A phenylalanine in a loop, its aromatic ring available to a binding partner, is the most distinctive residue of this site on a DUF3244 domain-containing protein from Chitinophagaceae. The binder is an antibody Fv. All structures and outcomes here are computed, and they describe the quality of a predicted interface that no experiment has tested.

Target sequence, possibly one domain of the protein: MIPQAMLKITEKVKDDILEIVFSDKQLVTKSYSILCEKGSEIMKGKIAGFTQRTCLYIGELKKGKYQFQMDEHTTTTFEII

Starting antibody: VH: QVQLKQSGAELVRPGASVKLSCKASGYTSTDYVINWLKKRPGQGLEWIARIFLDNKQKYYNENFKDKATLTAEKSSSNVYMQLSSLTSEDSAVYFCARYSESEEDGKFILEIVWGTGTTVTVSS VL: DIVMTQSQKFMSTSGGDRVSITCKTSQNVKNYLAWFQQKPGQSPKLLIYSASTRHTGVSDRFTGSGSGTEFIFTISYAQSEDLADYFCHQLYSDVYTFGAGTKLELK

Structure prediction before any mutation:
């Protein structure tokens, strides 16, 4: 069984970049979704396996609150200011 | 047997640039990473950079960030590495390697498939 | 960078013997370590990953052990087809590094 790494994300984003850091390498490629405050999926993509740190460009998203969601772990919130 | 196809040998002048290619035939997914590596005689492999084909995100070895530039054509599964300002120290065999990972019944599975290698010779 | 050291550049076999190759790392790499085989004129072939997991189709004569900073690759009954260069590779750091290799030769 592959252990699930905890993640941290930038809580308040002002430079179009959402930084995601795992506590250990995320061994397999996994999908993510970004949901708007109302719960609609507005962005999706994948994070490559063997990744401990990555940055996502989110400059096309409006200011506001969002949820970052991955497969087996719960939603993490962030805000574009 | 799957193998990455790399472009042919290059004989180039000092100060020039060269663009090397690597094609990952036979894959239906872009959930893999292409690593580029340098091999000089009597030395171990040196890692240059990698690109995640799905979104073209790149990571560079700091020692090569002013030397190598990766690009990709996602639709054709082609990855390119341009080497700039060539010197004799850049004479080497360059490999691309496809790293992919998966999970089966909770077990991690790693696959690494190498390219055929491209010899670059920087003339005097 | 994490330095990968294979202290033996060459090893000899007369066939049928056990051969062990050591890879030491300058930092703890957990089990994020792989072993490759490369025969002359060929591309490398993955044999072992996660320190001890054999890649699909790899003979059970090849085993890997160790964790942290010291790793051992073993061929239990060396055969002529095993004459090759063997090198270790760590995937712990975002900057990948490789051992310089150990060439297995016939006595």
């Amino acid at each position: 069984m592959i252990p699930q790494a905890m993640l941290k994300i930038t809580e308040k984003v002002k430079d179009d970049i959402l930084e995601i850091v795992f506590s250990d390498k995320q061994l397999v490629t996994k999908s993510y979704s970004i949901l708007c405050e109302k719960g609609s999926e507005i962005m999706k993509g994948k994070i490559a396996g063997f990744t401990q740190r990555t940055c996502l460009y989110i400059g096309e998203l409006k200011k506001g609150k969002y949820q970052f969601q991955m497969d087996e772990h719960t939603t993490t919130t962030f805000e574009i200011i | 047997q799957v193998q990455l196809k790399q472009s042919g040998a290059e004989l180039v002048r000092p100060g020039a640039s060269v663009k090397l290619s690597c094609k990952a035939s036979g894959y239906t997914s872009t959930d893999y990473v292409i690593n580029w590596l340098k091999k000089r005689p009597g030395q171990g492999l040196e890692w240059i950079a990698r690109i995640f084909l799905d979104n073209k995100q790149k990571y560079y070895n700091e020692n090569f960030k002013d030397k190598a530039t990766l690009t990709a054509e996602k639709s054709s599964s082609n990855v390119y590495m341009q080497l700039s300002s060539l010197t004799s120290e850049d004479s080497a065999v360059y490999f691309c390697a496809r790293y992919s990972e998966s999970e089966e019944d909770g077990k991690f599975i790693l696959e690494i498939v190498w390219g055929t290698g491209t010899t670059v010779t920087v003339s005097s | 960078d994490i330095v990968m050291t294979q202290s033996q550049k060459f090893m000899s076999t007369s066939g049928g013997d056990r051969v062990s190759i050591t890879c030491k790392t300058s930092q703890n790499v957990k089990n994020y370590l792989a072993w490759f085989q490369q025969k002359p004129g060929q591309s490398p072939k993955l044999l072992i990953y996660s320190a001890s997991t054999r890649h699909t189709g790899v003979s059970d004569r090849f085993t890997g052990s160790g964790s942290g900073t010291e790793f051992i690759f073993t061929i239990s009954y060396a055969q002529s087809e095993d004459l090759a260069d063997y090198f270790c590779h760590q995937l712990y750091s975002d900057v990948y590094t490789f051992g310089a290799g150990t060439k297995l030769e016939l006595k």

Antibody residues are marked HC for heavy chain or LC for light chain, and numbered sequentially along each chain. Each variant is made from, and compared with, the working design, the best one so far.

## Variant 1: Both third CDRs

HC E101L with LC L91Y ranks worse than the starting design. HC E101 originally hydrogen-bonds to target T29 and lies against V28 and G49, while LC L91 touches target F50, the loop phenylalanine. Leucine cannot make that side-chain hydrogen bond, and tyrosine may crowd the ring. The variant has no reliable pose, so both explanations are inferences.

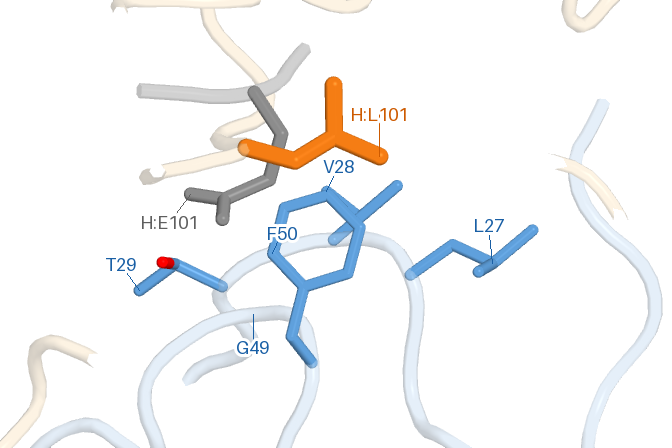
HC E101L near target L27, V28, T29, G49 and F50, with the old side chain gray, the new one orange and the target blue. In every panel, a dashed line is a polar contact in that particular model; the text goes by what most predictions agree on, which may be fewer bonds.

## Variant 2: HC 31, HC 52 and LC 91

The predicted effect of HC D31V, HC F52N and LC L91S is negative. HC D31 had formed a salt bridge with target K46, HC F52 had covered target K46 and A48, and LC L91 had met target F50. Removing a charge and much nonpolar surface together plausibly explains why no convincing complex emerges.

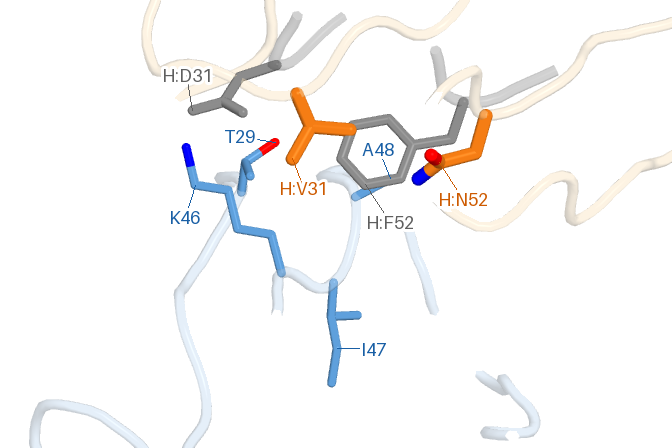
HC D31V and HC F52N, overlaid on the earlier pose, with target T29, K46, I47 and A48.

## Variant 3: A methionine and two glutamates

Combining HC I34M, LC K30E and LC L91E is predicted to diminish binding. HC I34 has no steady target contact, but LC K30 pairs with target D24, which a glutamate would probably repel. The other glutamate puts a charge where leucine met target F50. Neither idea can be checked, because the variant's placement is uncertain.

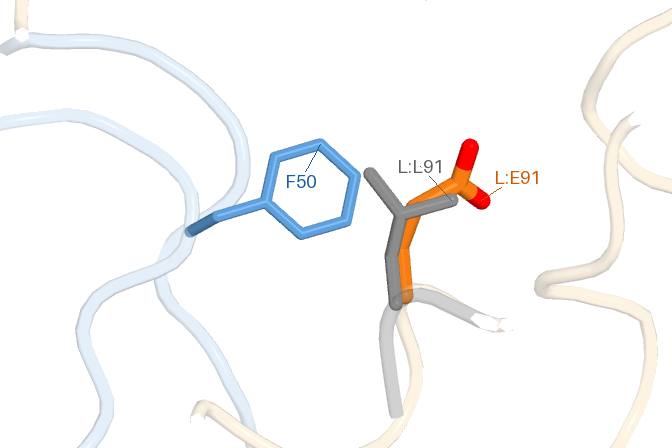
LC L91E beside target F50, overlaid on the earlier pose.

## Variant 4: LC 32 and LC 93

With LC Y32R and LC S93L, the design ranks worse. The tyrosine had hydrogen-bonded to target D24 and rested against L27, while the backbone of LC S93 bonded to target K25. Arginine might pair with target D24 in principle, but no dependable pose supports this. A nearby opposite charge does not guarantee a fit.

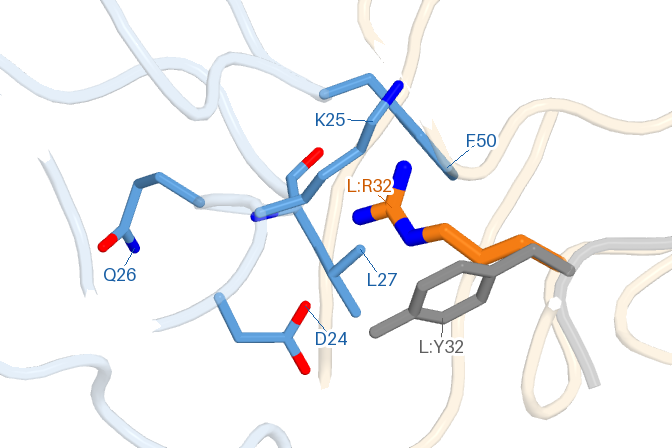
LC Y32R, overlaid on the earlier pose, with target D24, K25, Q26, L27 and F50.

## Variant 5: Within CDR-H2

HC D54S plus HC Y59F leaves the ranking about the same. Serine only grazes target K46, where aspartate had sat closely, and neither ring at HC 59 makes steady target contact. LC Y32 gains contact with target K25. This pose seems to tolerate both mutations, but neither is kept.

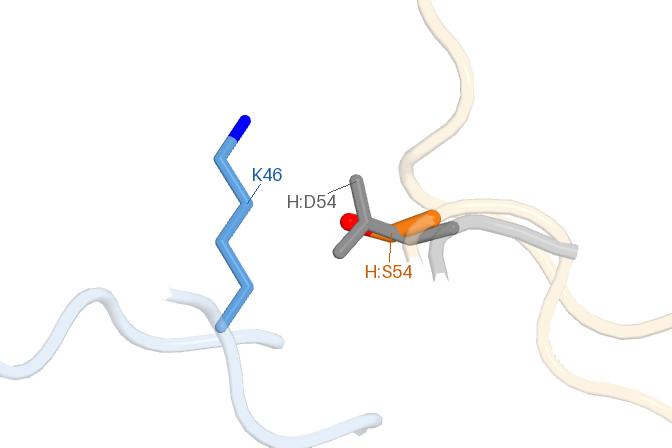
HC D54S beside target K46.

## Variant 6: HC 52, HC 110 and LC 93

HC F52I, HC L110Y and LC S93T together have a negative predicted effect. A branched side chain replaces the flat ring over target K46 and A48, and a larger ring replaces the leucine against target F50. LC S93 had reached target K25 through its backbone. Poor shape matching is a possible cause, though the new contacts cannot be modelled with confidence.

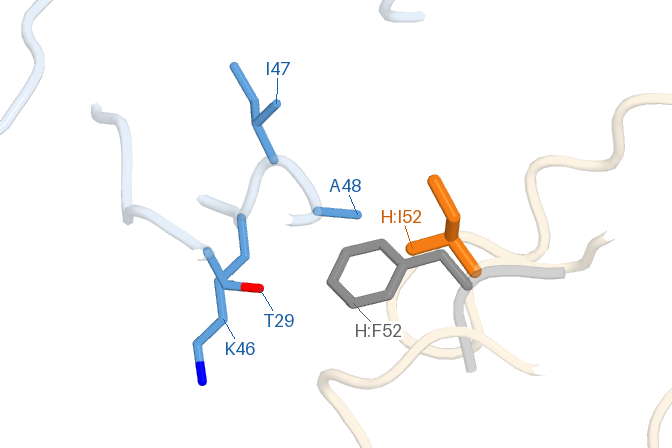
HC F52I, overlaid on the earlier pose, with target T29, K46, I47 and A48.

## Variant 7: CDR-L1 and CDR-L3

LC N31K, LC Y32I and LC Y92F together are predicted to boost binding. The antibody shifts on the target. LC Y32 had contacted target D24 and L27, whereas isoleucine lies against target Q26, F50 and Q52. LC 92 exchanges a backbone bond to target K25 for backbone-to-backbone hydrogen bonds and packing with target Q52 and R53. LC K31 merely brushes target Q26.

Across the interface, HC D54 gains a salt bridge to target K46, while HC Q57 releases target T54 and C55. The backbone pairing may help hold this arrangement, although no mutation can be credited alone. All three enter the working design.

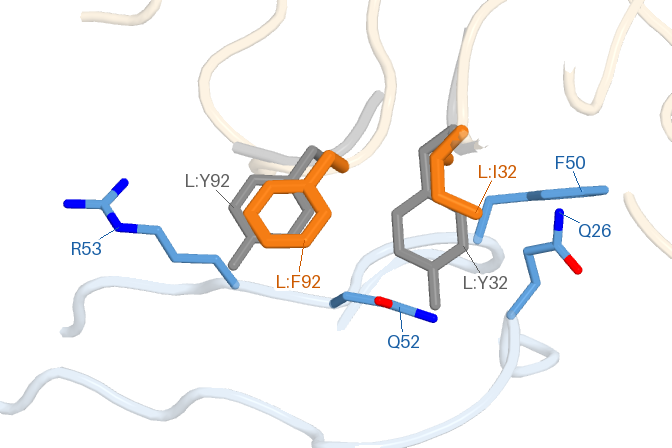
LC Y32I and LC Y92F with target Q26, F50, Q52 and R53, the old binder overlaid on the new pose.

## Variant 8: HC 54 and LC 93

Adding HC D54Q and LC S93D makes the design rank worse. Neutral glutamine cannot preserve the salt bridge to target K46. LC S93 had hydrogen-bonded to target R53, so aspartate looks like a natural partner, yet the complex has no trustworthy pose. The lost charge, aspartate's short reach, or both could be responsible.

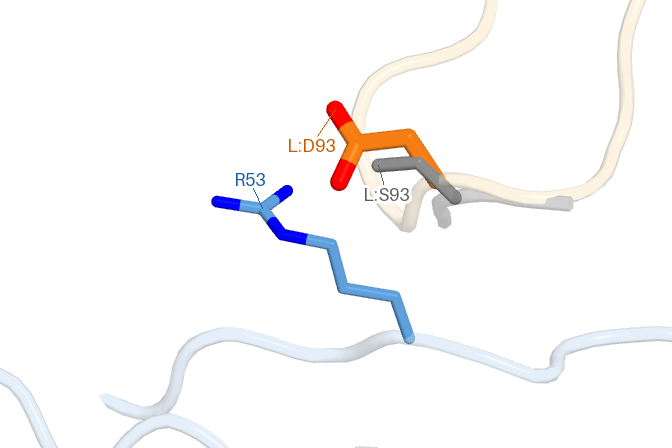
LC S93D beside target R53, overlaid on the earlier pose.

## Variant 9: HC 56 and LC 93

Adding HC K56G and LC S93E makes the design rank far better. Glutamate forms a salt bridge with target R53 in place of serine's hydrogen bond, and its extra methylene may give it reach that aspartate lacks. HC 56 has no steady target contact before or after, but glycine could alter how CDR-H2 bends.

Nearby, HC R50 gains contact with target A48 and HC F52 with target I47, while some packing elsewhere is lost, including HC F108 against target F50. The salt bridge is an appealing explanation, but it is not tested alone. Both mutations are carried forward.

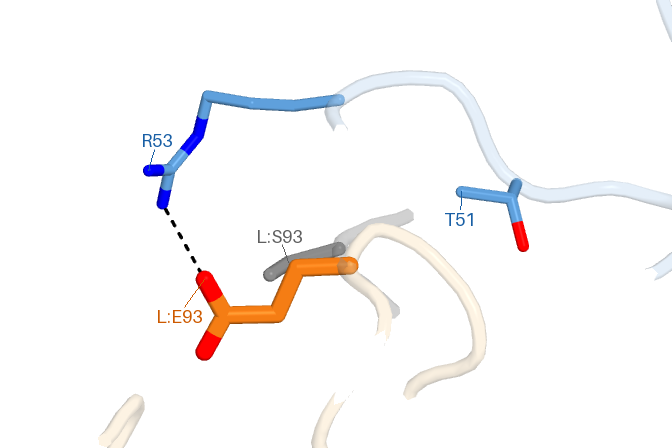
LC S93E with target T51 and R53.

## Variant 10: Two tyrosines

The predicted effect of HC Y59L with LC Y49W is strongly negative. In the working design, HC Y59 now hydrogen-bonds to the backbone of target K46, and the framework residue LC Y49 touches target F50. Neither replacement holds a steady contact, the pose moves, and the salt bridge to target K46 passes from HC D54 to HC D31. A position that seemed dispensable in variant 5 may matter in a different pose.

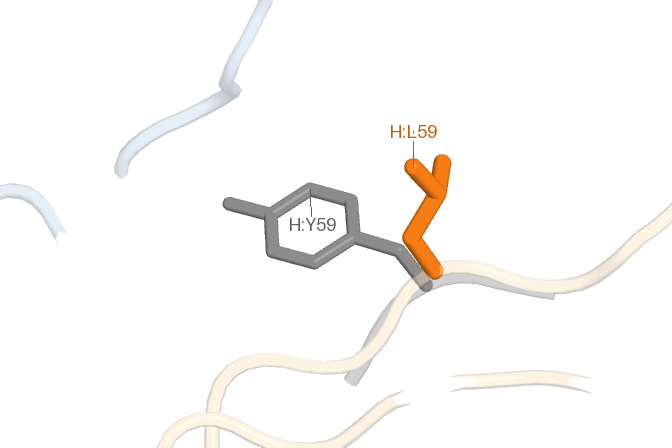
HC Y59L, the old binder overlaid on the new pose, with no target residue close enough to draw.

## Variant 11: Two phenylalanines

HC F52L and LC F92W are predicted to diminish binding sharply. HC F52 had spanned target T29, K46, I47 and A48, a surface that leucine may be too small to cover. Tryptophan, in turn, may be too bulky to let the LC 92 backbone pair with target Q52 and R53. Without a credible pose, these remain suggestions.

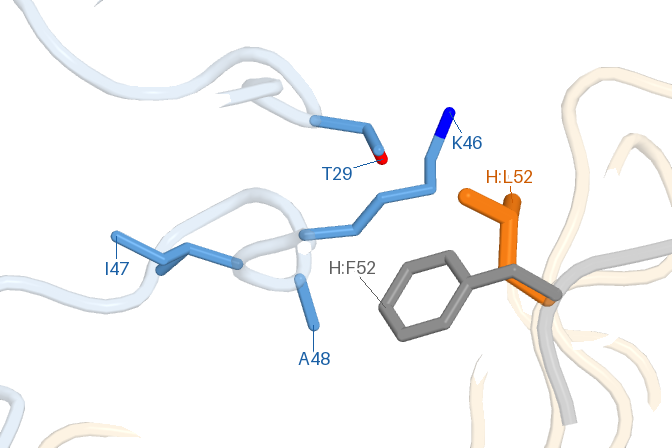
HC F52L, overlaid on the earlier pose, with target T29, K46, I47 and A48.

## Variant 12: Aliphatic side chains

The variant carrying HC E101I, LC K30L and LC I32L ranks far worse. Isoleucine still touches target V28 and F50, but loses glutamate's hydrogen bonds to the side chain and backbone of target T29. Likewise, LC L30 touches target Q52 without the lysine's hydrogen bond. LC L32 keeps its predecessor's partners, so the missing polar bonds are the likelier cause.

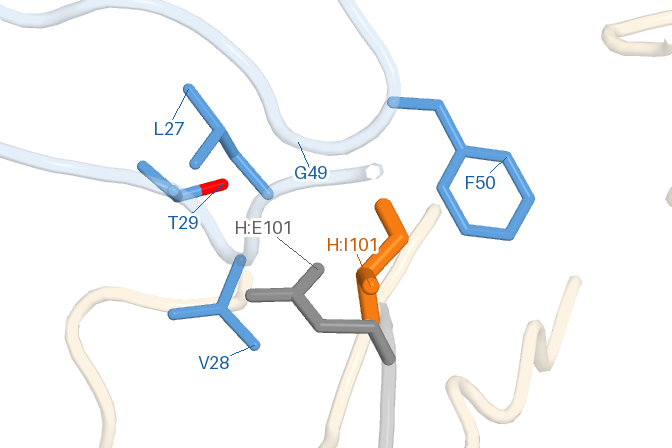
HC E101I with target L27, V28, T29, G49 and F50.

## Variant 13: HC 59 and LC 32

Pairing HC Y59R with LC I32L has a large negative predicted effect. Arginine bonds to target T54 and the C55 backbone instead of the K46 backbone. LC 32 leaves target F50 and Q52 for K25, and LC K30 loses its bond to target Q52. LC E93 and LC D94 gain contacts, but these apparently do not compensate.

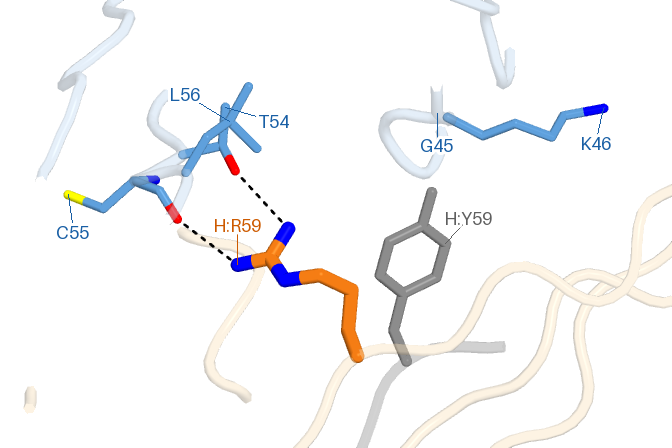
HC Y59R with target G45, K46, T54, C55 and L56.

## Variant 14: HC 31, HC 110 and LC 32

HC D31S, HC L110I and LC I32D are predicted to diminish binding greatly. HC D31 no longer has a steady target contact, whereas HC L110 and LC I32 both lie against target F50. A carboxylate beside that ring would probably be costly to bury, and the altered branching at HC 110 may fit poorly. The variant cannot be placed reliably.

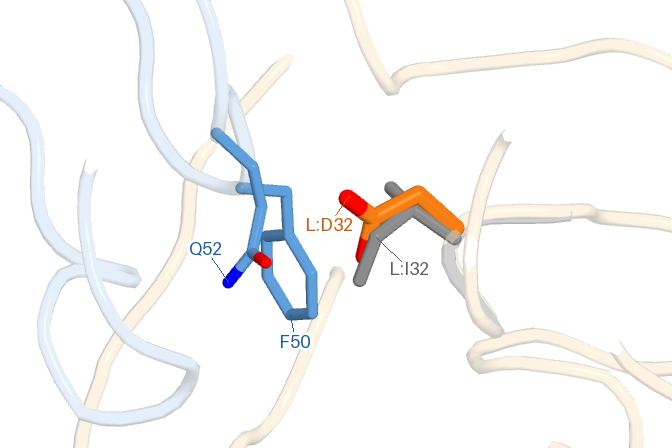
LC I32D, overlaid on the earlier pose, with target F50 and Q52.

## Variant 15: Shorter side chains

The predicted effect of HC E101D with LC I32G is roughly neutral. Aspartate preserves glutamate's packing and its hydrogen bonds to target T29, suggesting that the carboxylate matters more than length here. Glycine gives up target F50 and Q52, while HC F108 regains target F50. The bond from LC K30 to target Q52 also disappears, so it seems dispensable in this setting. The working design stays unchanged.

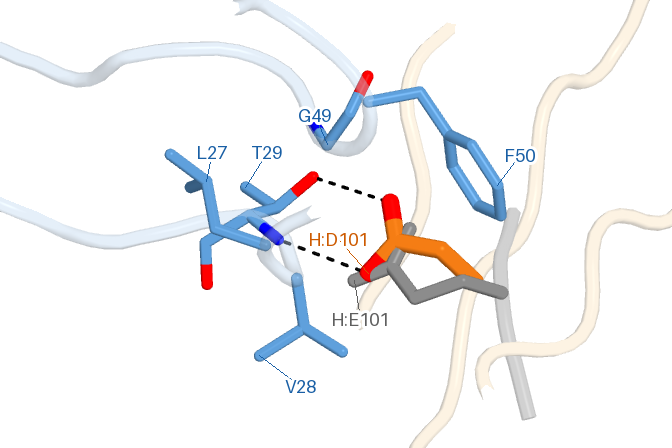
HC E101D with target L27, V28, T29, G49 and F50.

## Variant 16: HC 59, LC 27 and LC 30

Together, HC Y59F, LC Q27L and LC K30Y rank far worse. The original residues hydrogen-bond to the target at the K46 backbone, R53 and Q52, respectively. Phenylalanine and leucine lack the necessary polar groups, and tyrosine presents its own on a rigid ring. Those changes could explain the absence of a well-defined pose, though their shares are unknown.

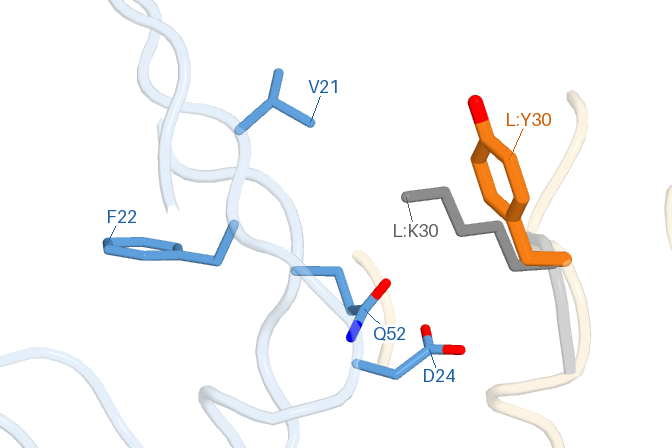
LC K30Y, overlaid on the earlier pose, with target V21, F22, D24 and Q52.

## Variant 17: HC 54, HC 111 and LC 92

For HC D54S, HC E111H and LC F92Y, the predicted effect is strongly negative. Serine loses the salt bridge to target K46. Tyrosine loses the backbone pairing with target Q52 and R53, only skimming K25 and Q52 as the antibody shifts. HC 111 has no steady target contact either way. Interactions gained in variant 7 are thus undone, which may be why HC D54S was tolerated before that step but accompanies a drop here.

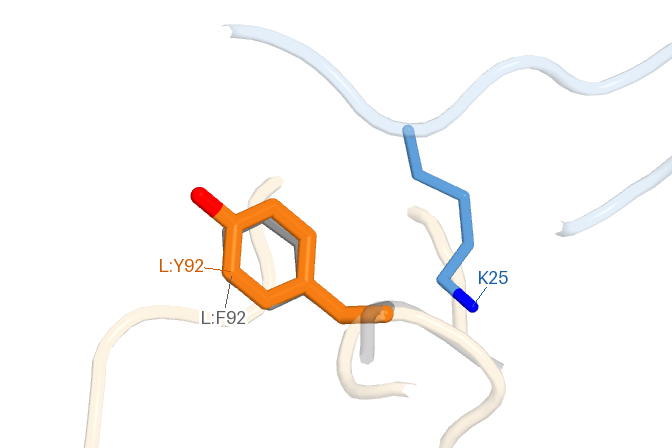
LC F92Y with target K25, the old binder overlaid on the new pose.

## Variant 18: HC 50, HC 108 and LC 91

HC R50Y, HC F108Y and LC L91A are predicted to diminish binding substantially. HC 50 moves from target A48 to F50, and HC 108 from target L27 and V28 to Q26 and L27. LC A91 makes a backbone bond to target T51, but both it and LC I32 lose target F50. HC V33 and HC Y99 now touch that ring, suggesting that how it is held matters more than simply surrounding it.

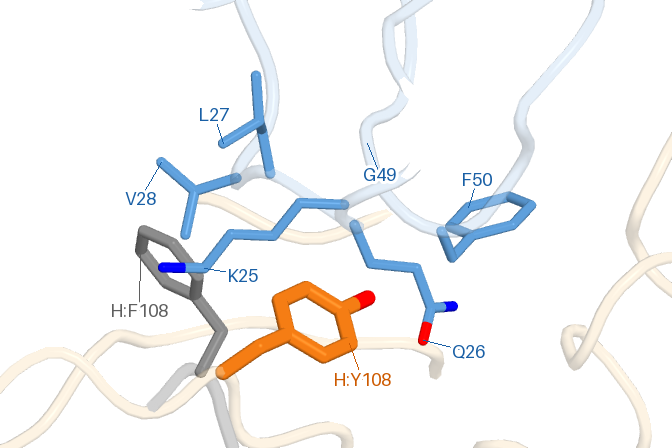
HC F108Y with target K25, Q26, L27, V28, G49 and F50.

## What this target wants

The best design overall is variant 9, which carries HC K56G and LC N31K, Y32I, Y92F and S93E. It ranks far better than the start, and its predicted interface is moderately confident.

Final antibody: VH: QVQLKQSGAELVRPGASVKLSCKASGYTSTDYVINWLKKRPGQGLEWIARIFLDNGQKYYNENFKDKATLTAEKSSSNVYMQLSSLTSEDSAVYFCARYSESEEDGKFILEIVWGTGTTVTVSS VL: DIVMTQSQKFMSTSGGDRVSITCKTSQNVKKILAWFQQKPGQSPKLLIYSASTRHTGVSDRFTGSGSGTEFIFTISYAQSEDLADYFCHQLFEDVYTFGAGTKLELK

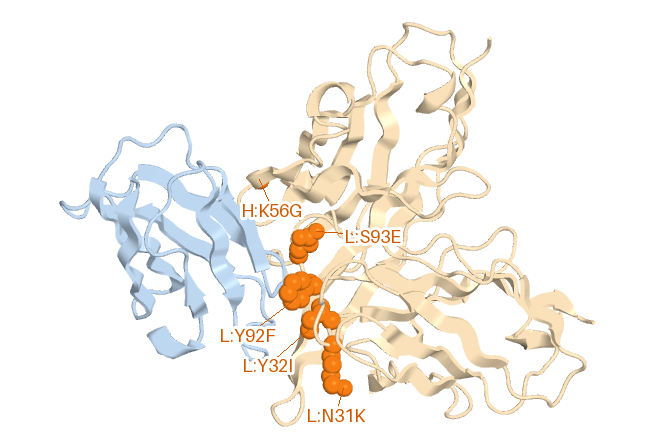
The final complex, with the target pale blue, the binder pale orange and side chains that differ from the start as orange spheres.

The predictions favor a largely nonpolar seat for target F50, supplied by HC L110, LC Y49, LC L91 and LC I32, although glycine at LC 32 is tolerated alongside HC E101D. They also favor phenylalanine at HC 52, over target T29 and K46 to A48, at HC 108, against target L27 and V28, and at LC 92, whose backbone pairs with target Q52 and R53.

Around this core, the preferred partners are polar: HC D54 for target K46, LC E93 for target R53, a carboxylate of either length at HC 101 for target T29, and tyrosine at HC 59 for the target K46 backbone.

The predictions argue against replacing these polar groups with hydrocarbon, putting acids at LC 32 or LC 91, or resizing the phenylalanines. Since every variant combines mutations, each preference is an inference, and it applies to the modelled pose.